Interviewer: The target is an N-acetyltransferase from a Thermoprotei archaeon: MFNNGIIMEYEVLHRPHLKKFLIRLAPGKYAYLGYDIKEGKLYIESTYTPPEFRGRGIARRLVLEAIKYAEENNLKIVSICSYAVRFFEKNPEYKRILAE

The starting nanobody, numbered sequentially along its chain, is: QVQLQESGGGLVQAGGSLRLSCAASGNTSNINQAGWYRQAPGKEREFVASIDTGGNTVYADSVKGRFTISRDNAKNTVYLQMNSLKPEDTAVYYCAVEDEVDYDDLTEDLYWGQGTQVTVSS

Predicted structure:
Amino acid sequence: MFNNGIIMEYEVLHRPHLKKFLIRLAPGKYAYLGYDIKEGKLYIESTYTPPEFRGRGIARRLVLEAIKYAEENNLKIVSICSYAVRFFEKNPEYKRILAE
Amino acid sequence: QVQLQESGGGLVQAGGSLRLSCAASGNTSNINQAGWYRQAPGKEREFVASIDTGGNTVYADSVKGRFTISRDNAKNTVYLQMNSLKPEDTAVYYCAVEDEVDYDDLTEDLYWGQGTQVTVSS
Repeated sequence: MFNNGIIMEYEVLHRPHLKKFLIRLAPGKYAYLGYDIKEGKLYIESTYTPPEFRGRGIARRLVLEAIKYAEENNLKIVSICSYAVRFFEKNPEYKRILAE
Repeated sequence: QVQLQESGGGLVQAGGSLRLSCAASGNTSNINQAGWYRQAPGKEREFVASIDTGGNTVYADSVKGRFTISRDNAKNTVYLQMNSLKPEDTAVYYCAVEDEVDYDDLTEDLYWGQGTQVTVSS
């Protein structure tokens, strides 16, 4: 698994009422993936990683968590944000979860 | 409320070591993460290291391999061991902790110490 190892050990928090998956990186520093669920589809609408934490595989970790959640809940994914669109282009093995 | 007191700063020659301490007092039972930031004159505050309740750590690339963050839950204290210090490590170092106020809301209380000066001479 590519990453710094340390990032993969941080817990991904799921806050459904905020429609976000989050990782606490440091006091006052969060990464997140924002989504919406409509008609059996999970729309990945945004991703954010604080600038000083970029390049560590954090956004990838968040997208993978959203995929896991979609699989567990029989949802298809619609990638809206630019990172998610590029993630599925670069990782075609995950395209089976995409809605069209 | 959480109060933070840093100590351990000072003047050291390049290549030397310092150990910073951050003692927490007050309502410490809800602290979910602690960390160190630093600020050099005329620069913005930057992240140095963090540690969560599970012992997971993150380091800025500039300090990885030289600095080690740790915690002692019995003393409510967070440490930063700084080895192989360089002049560019010169800054005021701030301890920070984040308190979880509500599971259903991302509103957390963020607490800062007063800072401790670290000066690394060449």

Designer: All structures and outcomes here are computed rather than measured, so every verdict on binding is a prediction from a modelled interface.

Interviewer: The first step is A34P, in the binder's CDR1. Does it bind better or worse than the starting design?

Designer: Worse, by prediction. A34 only grazes target P27, and with proline the binder has no reliable placement. Proline restricts the backbone and removes an amide hydrogen, so it may disturb the shape of CDR1.

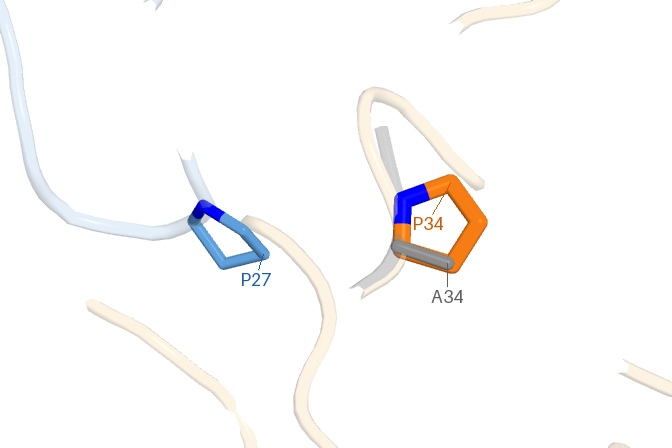
Close-up of A34P near target P27, overlaid on the earlier pose, with the old side chain gray, the new one orange and target residues blue. The close-ups each come from a single predicted structure, whose polar contacts are dashed; the discussion ignores those that don't recur across predictions.

Interviewer: Before I order Q33D and A34W in CDR1 with E100Y in CDR3, do they hurt binding?

Designer: Yes, predicted binding suffers. Binder Q33 hydrogen-bonds to the backbone of target R24 and lies against R24, A26 and P27, while A34 and E100 make only glancing contact. The variant finds no dependable pose, and I can't separate the three changes.

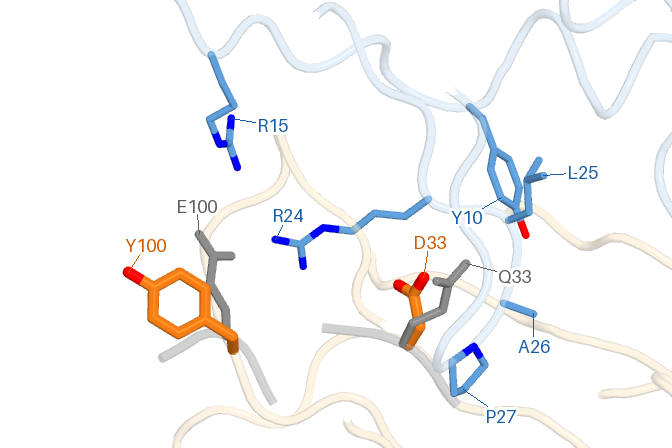
Q33D and E100Y overlaid on the earlier pose, with target R15 and R24 to P27.

Interviewer: Would G35K in CDR1, D52E in CDR2 and L110R in CDR3 bind less well?

Designer: Yes, less well in the model, with no trustworthy placement. Binder G35 skims target P27, L110 rests on P27 and G28, and D52 has no lasting contact. Long, charged side chains may be hard to fit around that small, largely nonpolar turn.

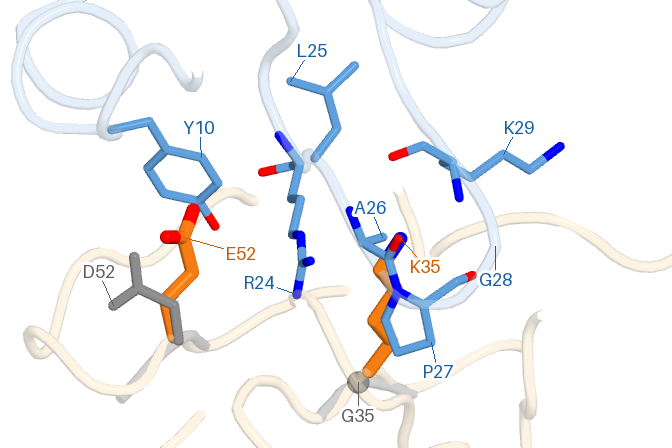
D52E and G35K overlaid on the earlier pose, with target Y10 and R24 to K29.

Interviewer: I'm weighing Y59R in CDR2 with A96Y in CDR3. Better or worse?

Designer: Worse; predicted binding drops and the pose is uncertain. Binder Y59 bonds to target R56 through its backbone, and A96 sits against target P27. Arginine might repel R56, or tyrosine might crowd P27. We keep the starting design.

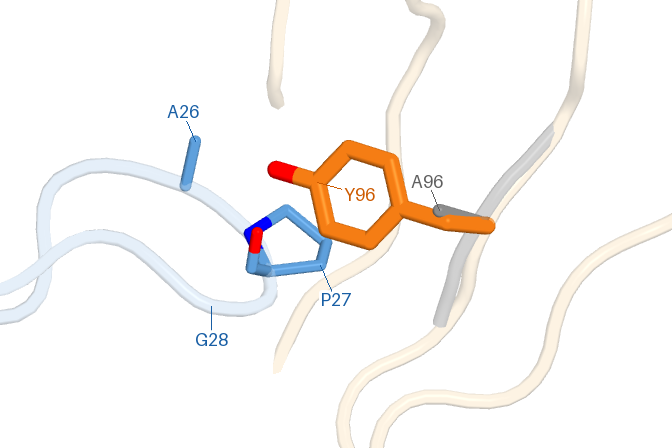
A96Y overlaid on the earlier pose, with target A26, P27 and G28.

Interviewer: Tell me how G35P in CDR1 with Y103Q in CDR3 compares.

Designer: It is predicted to be worse, and can't be placed with confidence. Binder Y103 lies against target R15, a contact that suits an aromatic ring. Losing the ring could matter, as could replacing the flexible glycine near target P27 with proline.

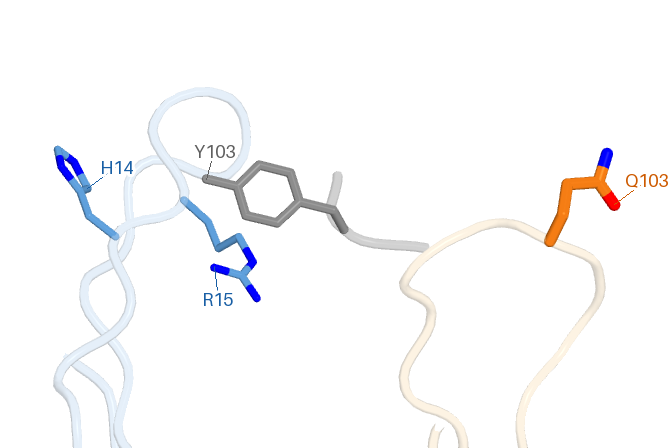
Y103Q overlaid on the earlier pose, with target H14 and R15.

Interviewer: Does V58N in CDR2, with L106F and E108Q in CDR3, hurt binding?

Designer: No, it is predicted to help greatly. Binder N58 keeps valine's contacts with target Y10 and F53 and adds hydrogen bonds to Y10 and the L25 backbone. Where binder L106 reached target L22 and Y30, F106 also covers L13, R15 and L18, so its ring seems to fill a broad, mostly hydrophobic patch. Binder Q108 loses glutamate's hydrogen bond to target Y30 and only brushes the surface. No single change can take the credit, and all three enter the best design so far.

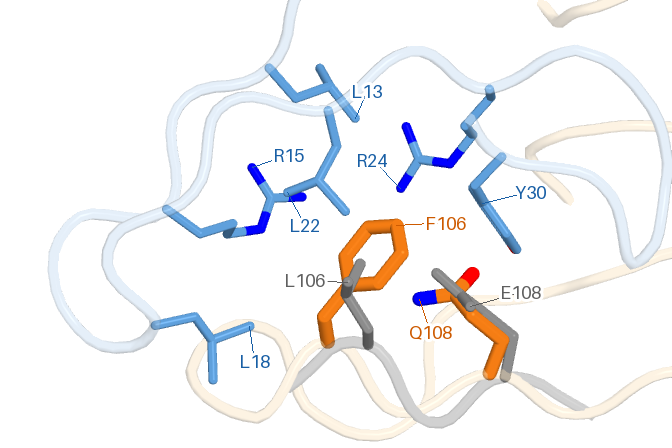
L106F and E108Q with target L13, R15, L18, L22, R24 and Y30.

Interviewer: Would adding Y59W in CDR2, with Y103L and D104A in CDR3, weaken binding?

Designer: Yes, the predicted loss is large, and no reliable pose remains. Binder Y103 now both lies against target R15 and bonds to it through its backbone, which leucine may support poorly. But the changes at binder Y59, by target R56, and D104, near target H17 and L18, could also contribute.

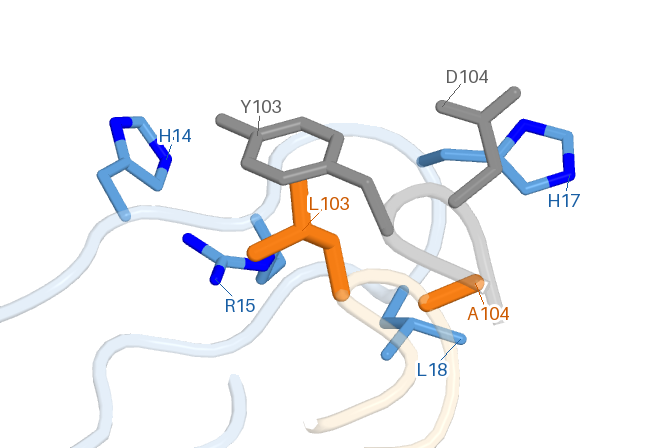
Y103L and D104A overlaid on the earlier pose, with target H14, R15, H17 and L18.

Interviewer: I'm considering A34S in CDR1 with E98D and L110R in CDR3. Which way does binding go?

Designer: Far down, in the prediction, with the placement left unresolved. All three positions border target P27, and binder E98 also hydrogen-bonds to target Y30 and the G28 backbone. L110R has now appeared in two losing variants, which suggests a poor fit for charge there but doesn't isolate it.

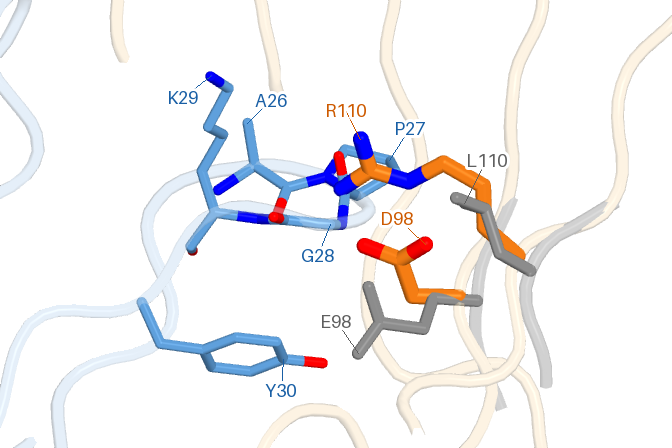
E98D and L110R overlaid on the earlier pose, with target A26 to Y30.

Interviewer: Does Q33I alone, in CDR1, leave binding better or worse?

Designer: Better, the model says. Glutamine's hydrogen bond to the target R24 backbone goes, but isoleucine lies along R24, L25, A26 and P27. Nonpolar coverage of this stretch appears to be worth more than that bond. Elsewhere, binder D104 meets target H17, and binder Q108 bonds to target R24. I33 joins the best design so far.

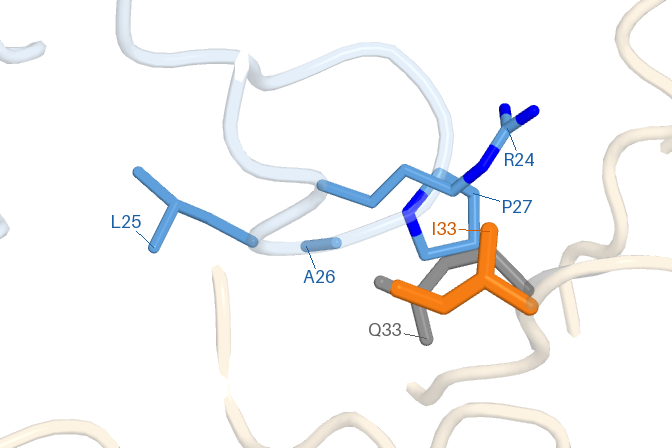
Q33I with target R24, L25, A26 and P27.

Interviewer: Before I order N30R in CDR1 with D105L in CDR3, is there a cost?

Designer: Yes, binding is expected to suffer. Binder position 30 has no steady contact either way, and 105 only skims target L18 before and after, so local contacts don't explain it. The losses are elsewhere: binder D104, F106 and Q108 lose their contacts with target H17, L13 and R24 respectively, perhaps because CDR3 shifts.

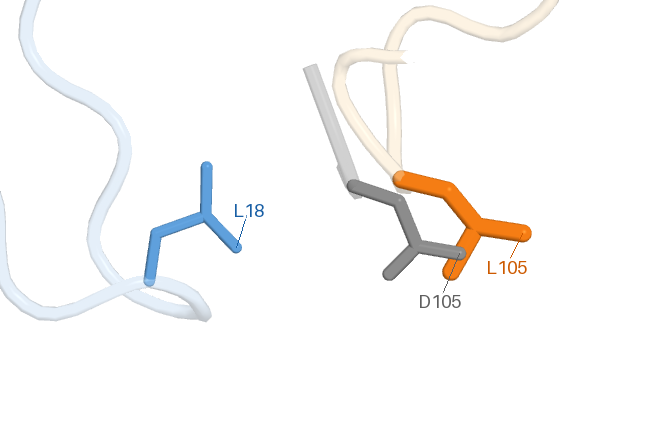
D105L with target L18.

Interviewer: Would A96P, Y103L and L110F, all in CDR3, bind less well?

Designer: Yes, far less well by prediction, and without a credible pose. Binder A96 and L110 both rest on target P27, and Y103 holds target R15. The variant alters both contact regions at once, so the cause could lie in either.

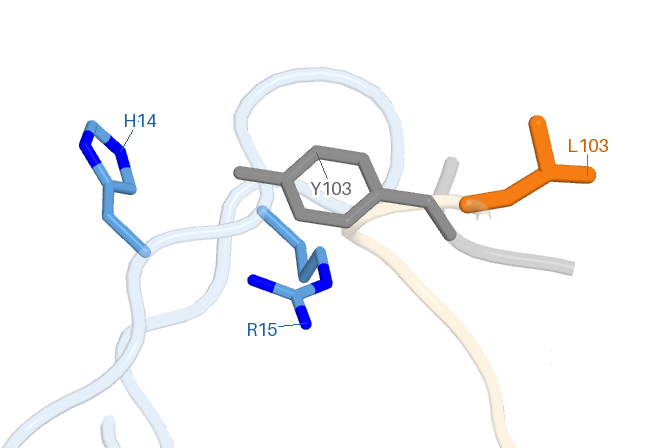
Y103L overlaid on the earlier pose, with target H14 and R15.

Interviewer: I'm deciding on N32T in CDR1 with E98D in CDR3. Better or worse?

Designer: Better; predicted binding improves. Binder T32 keeps asparagine's contact with target R24 and adds a hydrogen bond to it. The shorter D98 gives up a salt bridge to R24 and close packing with target Y30, yet still touches P27 and bonds to Y30 and the G28 backbone. Binder Y37 also settles against P27. Both changes carry forward. E98D was in a losing combination earlier, which shows how little a group's result says about one member.

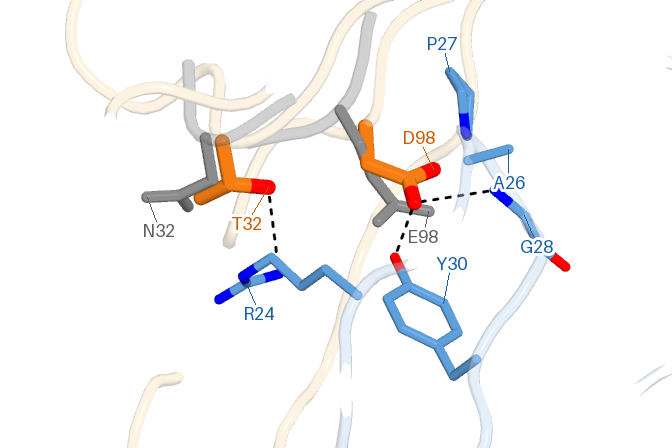
E98D and N32T with target R24, A26, P27, G28 and Y30.

Interviewer: How does N58R, in CDR2, compare with the best design so far?

Designer: It is predicted to be far worse. Binder N58 bonds to the target L25 backbone and touches F53. Arginine bonds to the E9 and R24 backbones instead and lies against Y10, L25 and F53. That sounds richer, but binder Y103 loses a bond to target R15, and F106 and Q108 lose target R24, while gaining L18 and Y30 respectively. I infer that the long side chain nudges the binder out of its preferred fit.

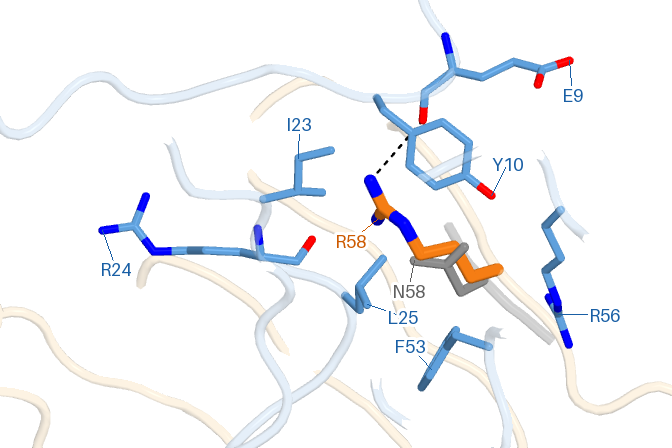
N58R with target E9, Y10, R24, L25 and F53.

Interviewer: Do Y103W and Q108W, both in CDR3, hurt binding?

Designer: Yes, severely in the model. Binder Y103 grips target R15 with side-chain and backbone hydrogen bonds, whereas W103 only brushes nearby residues. Binder W108 lies on target G28 and Y30 but lacks glutamine's bond to R24. Binder F106 picks up target Y32 and loses L13, R15 and R24, so the added bulk seems to displace the loop.

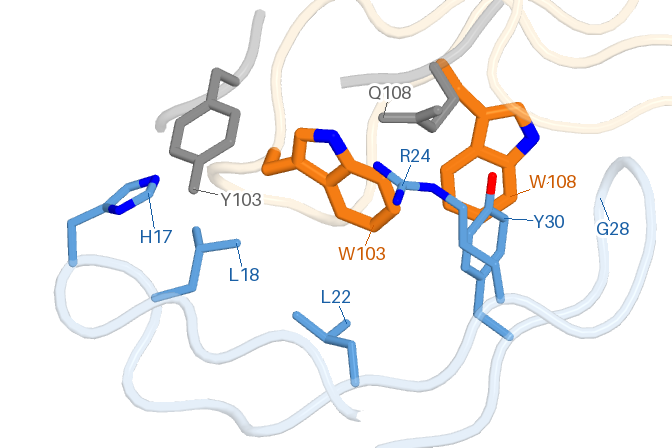
Y103W and Q108W, with the old binder overlaid on the new pose, near target H17, L18, L22, R24, G28 and Y30.

Interviewer: Would F106E by itself, in CDR3, bind less well?

Designer: Yes, it is expected to bind much less well. Binder F106 spans target L13, R15, L22, R24 and Y30, while glutamate makes no steady contact, and binder Y103 loses its hold on R15 too. Nearby arginines might seem to invite an acid, but this single change suggests that the patch needs a hydrophobic group to anchor the loop.

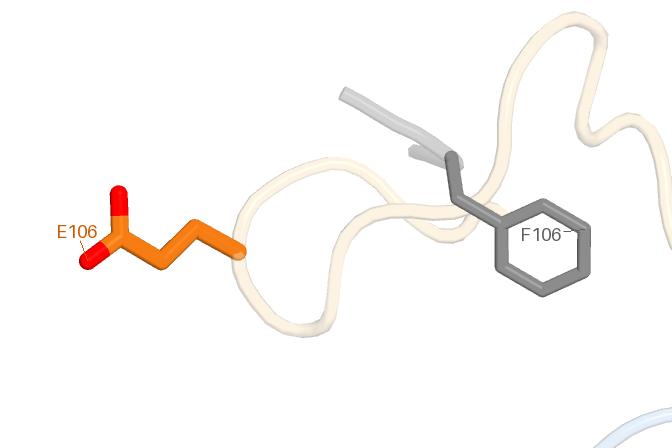
F106E, with the old binder overlaid on the new pose and no target residue close enough to draw.

Interviewer: I'm weighing Y59D in CDR2 with Y103W and F106Y in CDR3. Better or worse?

Designer: Worse, with a large predicted drop. Binder D59 keeps the backbone bond to target R56, which needs no particular side chain. But W103 loses the bonds to target R15, Y106 leaves phenylalanine's patch and touches only target L18, and binder Q108 lets go of R24. The extra hydroxyl at 106 may be unwelcome, though W103 could also explain the shift.

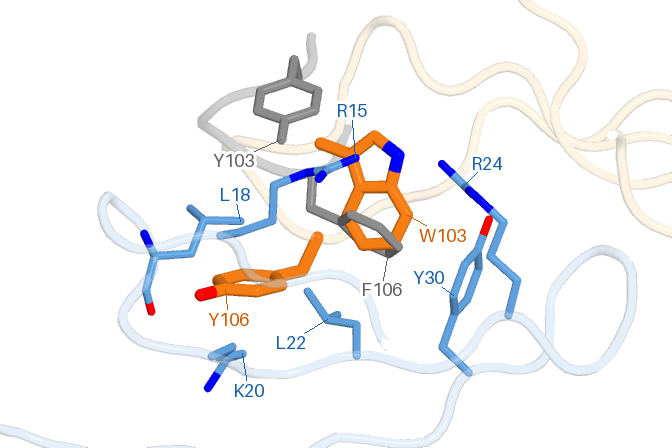
F106Y and Y103W, with the old binder overlaid on the new pose, near target R15, L18, L22, R24 and Y30.

Interviewer: Does D104E, in CDR3, leave binding better or worse?

Designer: Neither; predicted binding looks about equal. Both acids only graze target R15, H17 and L18, so an extra methylene at this edge apparently matters little. The best design so far keeps D104.

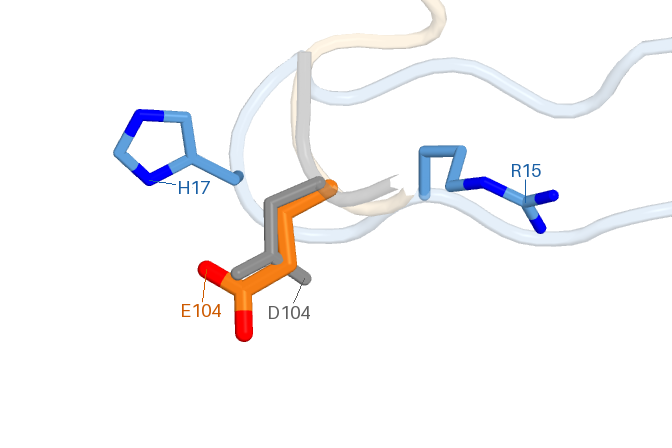
D104E with target R15 and H17.

Interviewer: Before I order E100Q with Y103W, both in CDR3, do they hurt binding?

Designer: Yes, predicted binding suffers badly. Binder E100 forms salt bridges with target R15 and R24, which neutral glutamine can't make. W103 only skims R15, and binder F106 gains target K20 while losing L13, R15 and R24. Every W103 variant has lost the R15 bonds, though always alongside other changes.

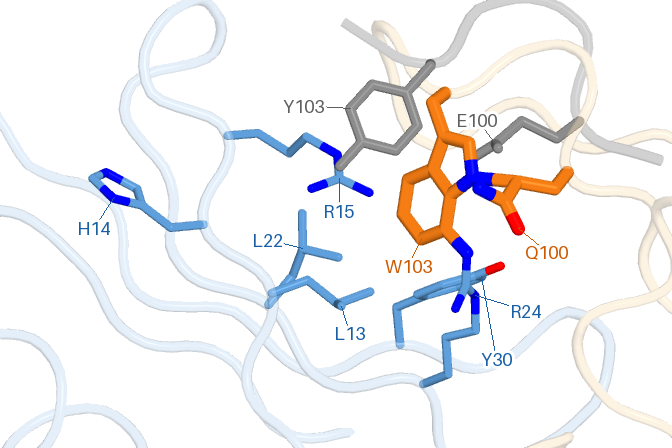
Y103W and E100Q with target L13, R15, L22, R24 and Y30.

Interviewer: Would T32I, in CDR1, bind less well?

Designer: Yes, far less well by prediction, with no dependable placement. Binder T32 touches target R24 and hydrogen-bonds to it. Isoleucine is similarly branched but larger and lacks the hydroxyl, so this spot seems to prefer a small polar residue.

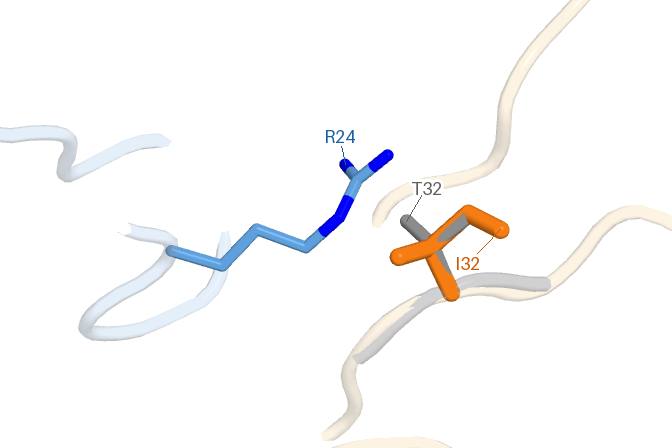
T32I overlaid on the earlier pose, with target R24.

Interviewer: Which design is best overall?

Designer: The one carrying N32T, Q33I, V58N, E98D, L106F and E108Q. It is predicted to bind far better than the start, with a confidently modelled interface: QVQLQESGGGLVQAGGSLRLSCAASGNTSNITIAGWYRQAPGKEREFVASIDTGGNTNYADSVKGRFTISRDNAKNTVYLQMNSLKPEDTAVYYCAVDDEVDYDDFTQDLYWGQGTQVTVSS

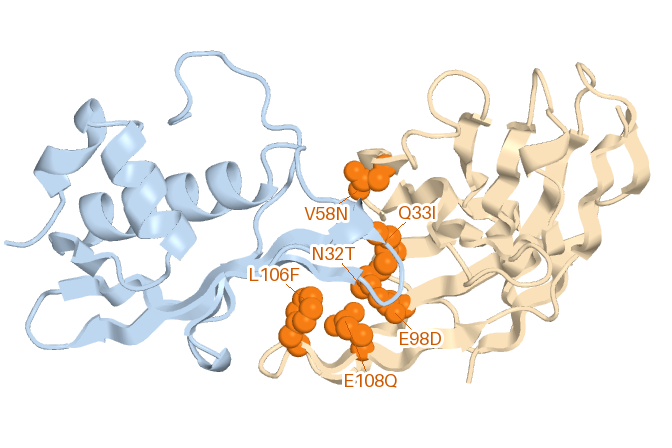
The whole final complex, with the target pale blue, the binder pale orange and side chains that differ from the start as orange spheres.

Interviewer: What does this target want from a binder?

Designer: The predictions favor phenylalanine at binder 106, covering target L13, L22 and Y30 along with R15 and R24. Those two arginines take polar partners from the binder: E100 bridges both, Y103 holds R15, and T32 and Q108 bond to R24.

Along target R24 to P27, they favor hydrophobic isoleucine at binder 33. Binder Y37, A96 and L110 surround P27, while D98 bonds to target G28 and Y30. Compact, polar N58 joins binder S50 in bonding to the target L25 backbone, and the framework contributes F47 against target A26 and F53, plus a salt bridge from D61 to target R56.

The clearest things to avoid, each predicted to weaken binding on its own, are proline at binder 34, isoleucine at 32, arginine at 58 and glutamate at 106. Replacing Y103, or putting bulk or charge at 35, 96 or 110 beside target P27, also looks unfavorable, though that evidence comes only from combined changes.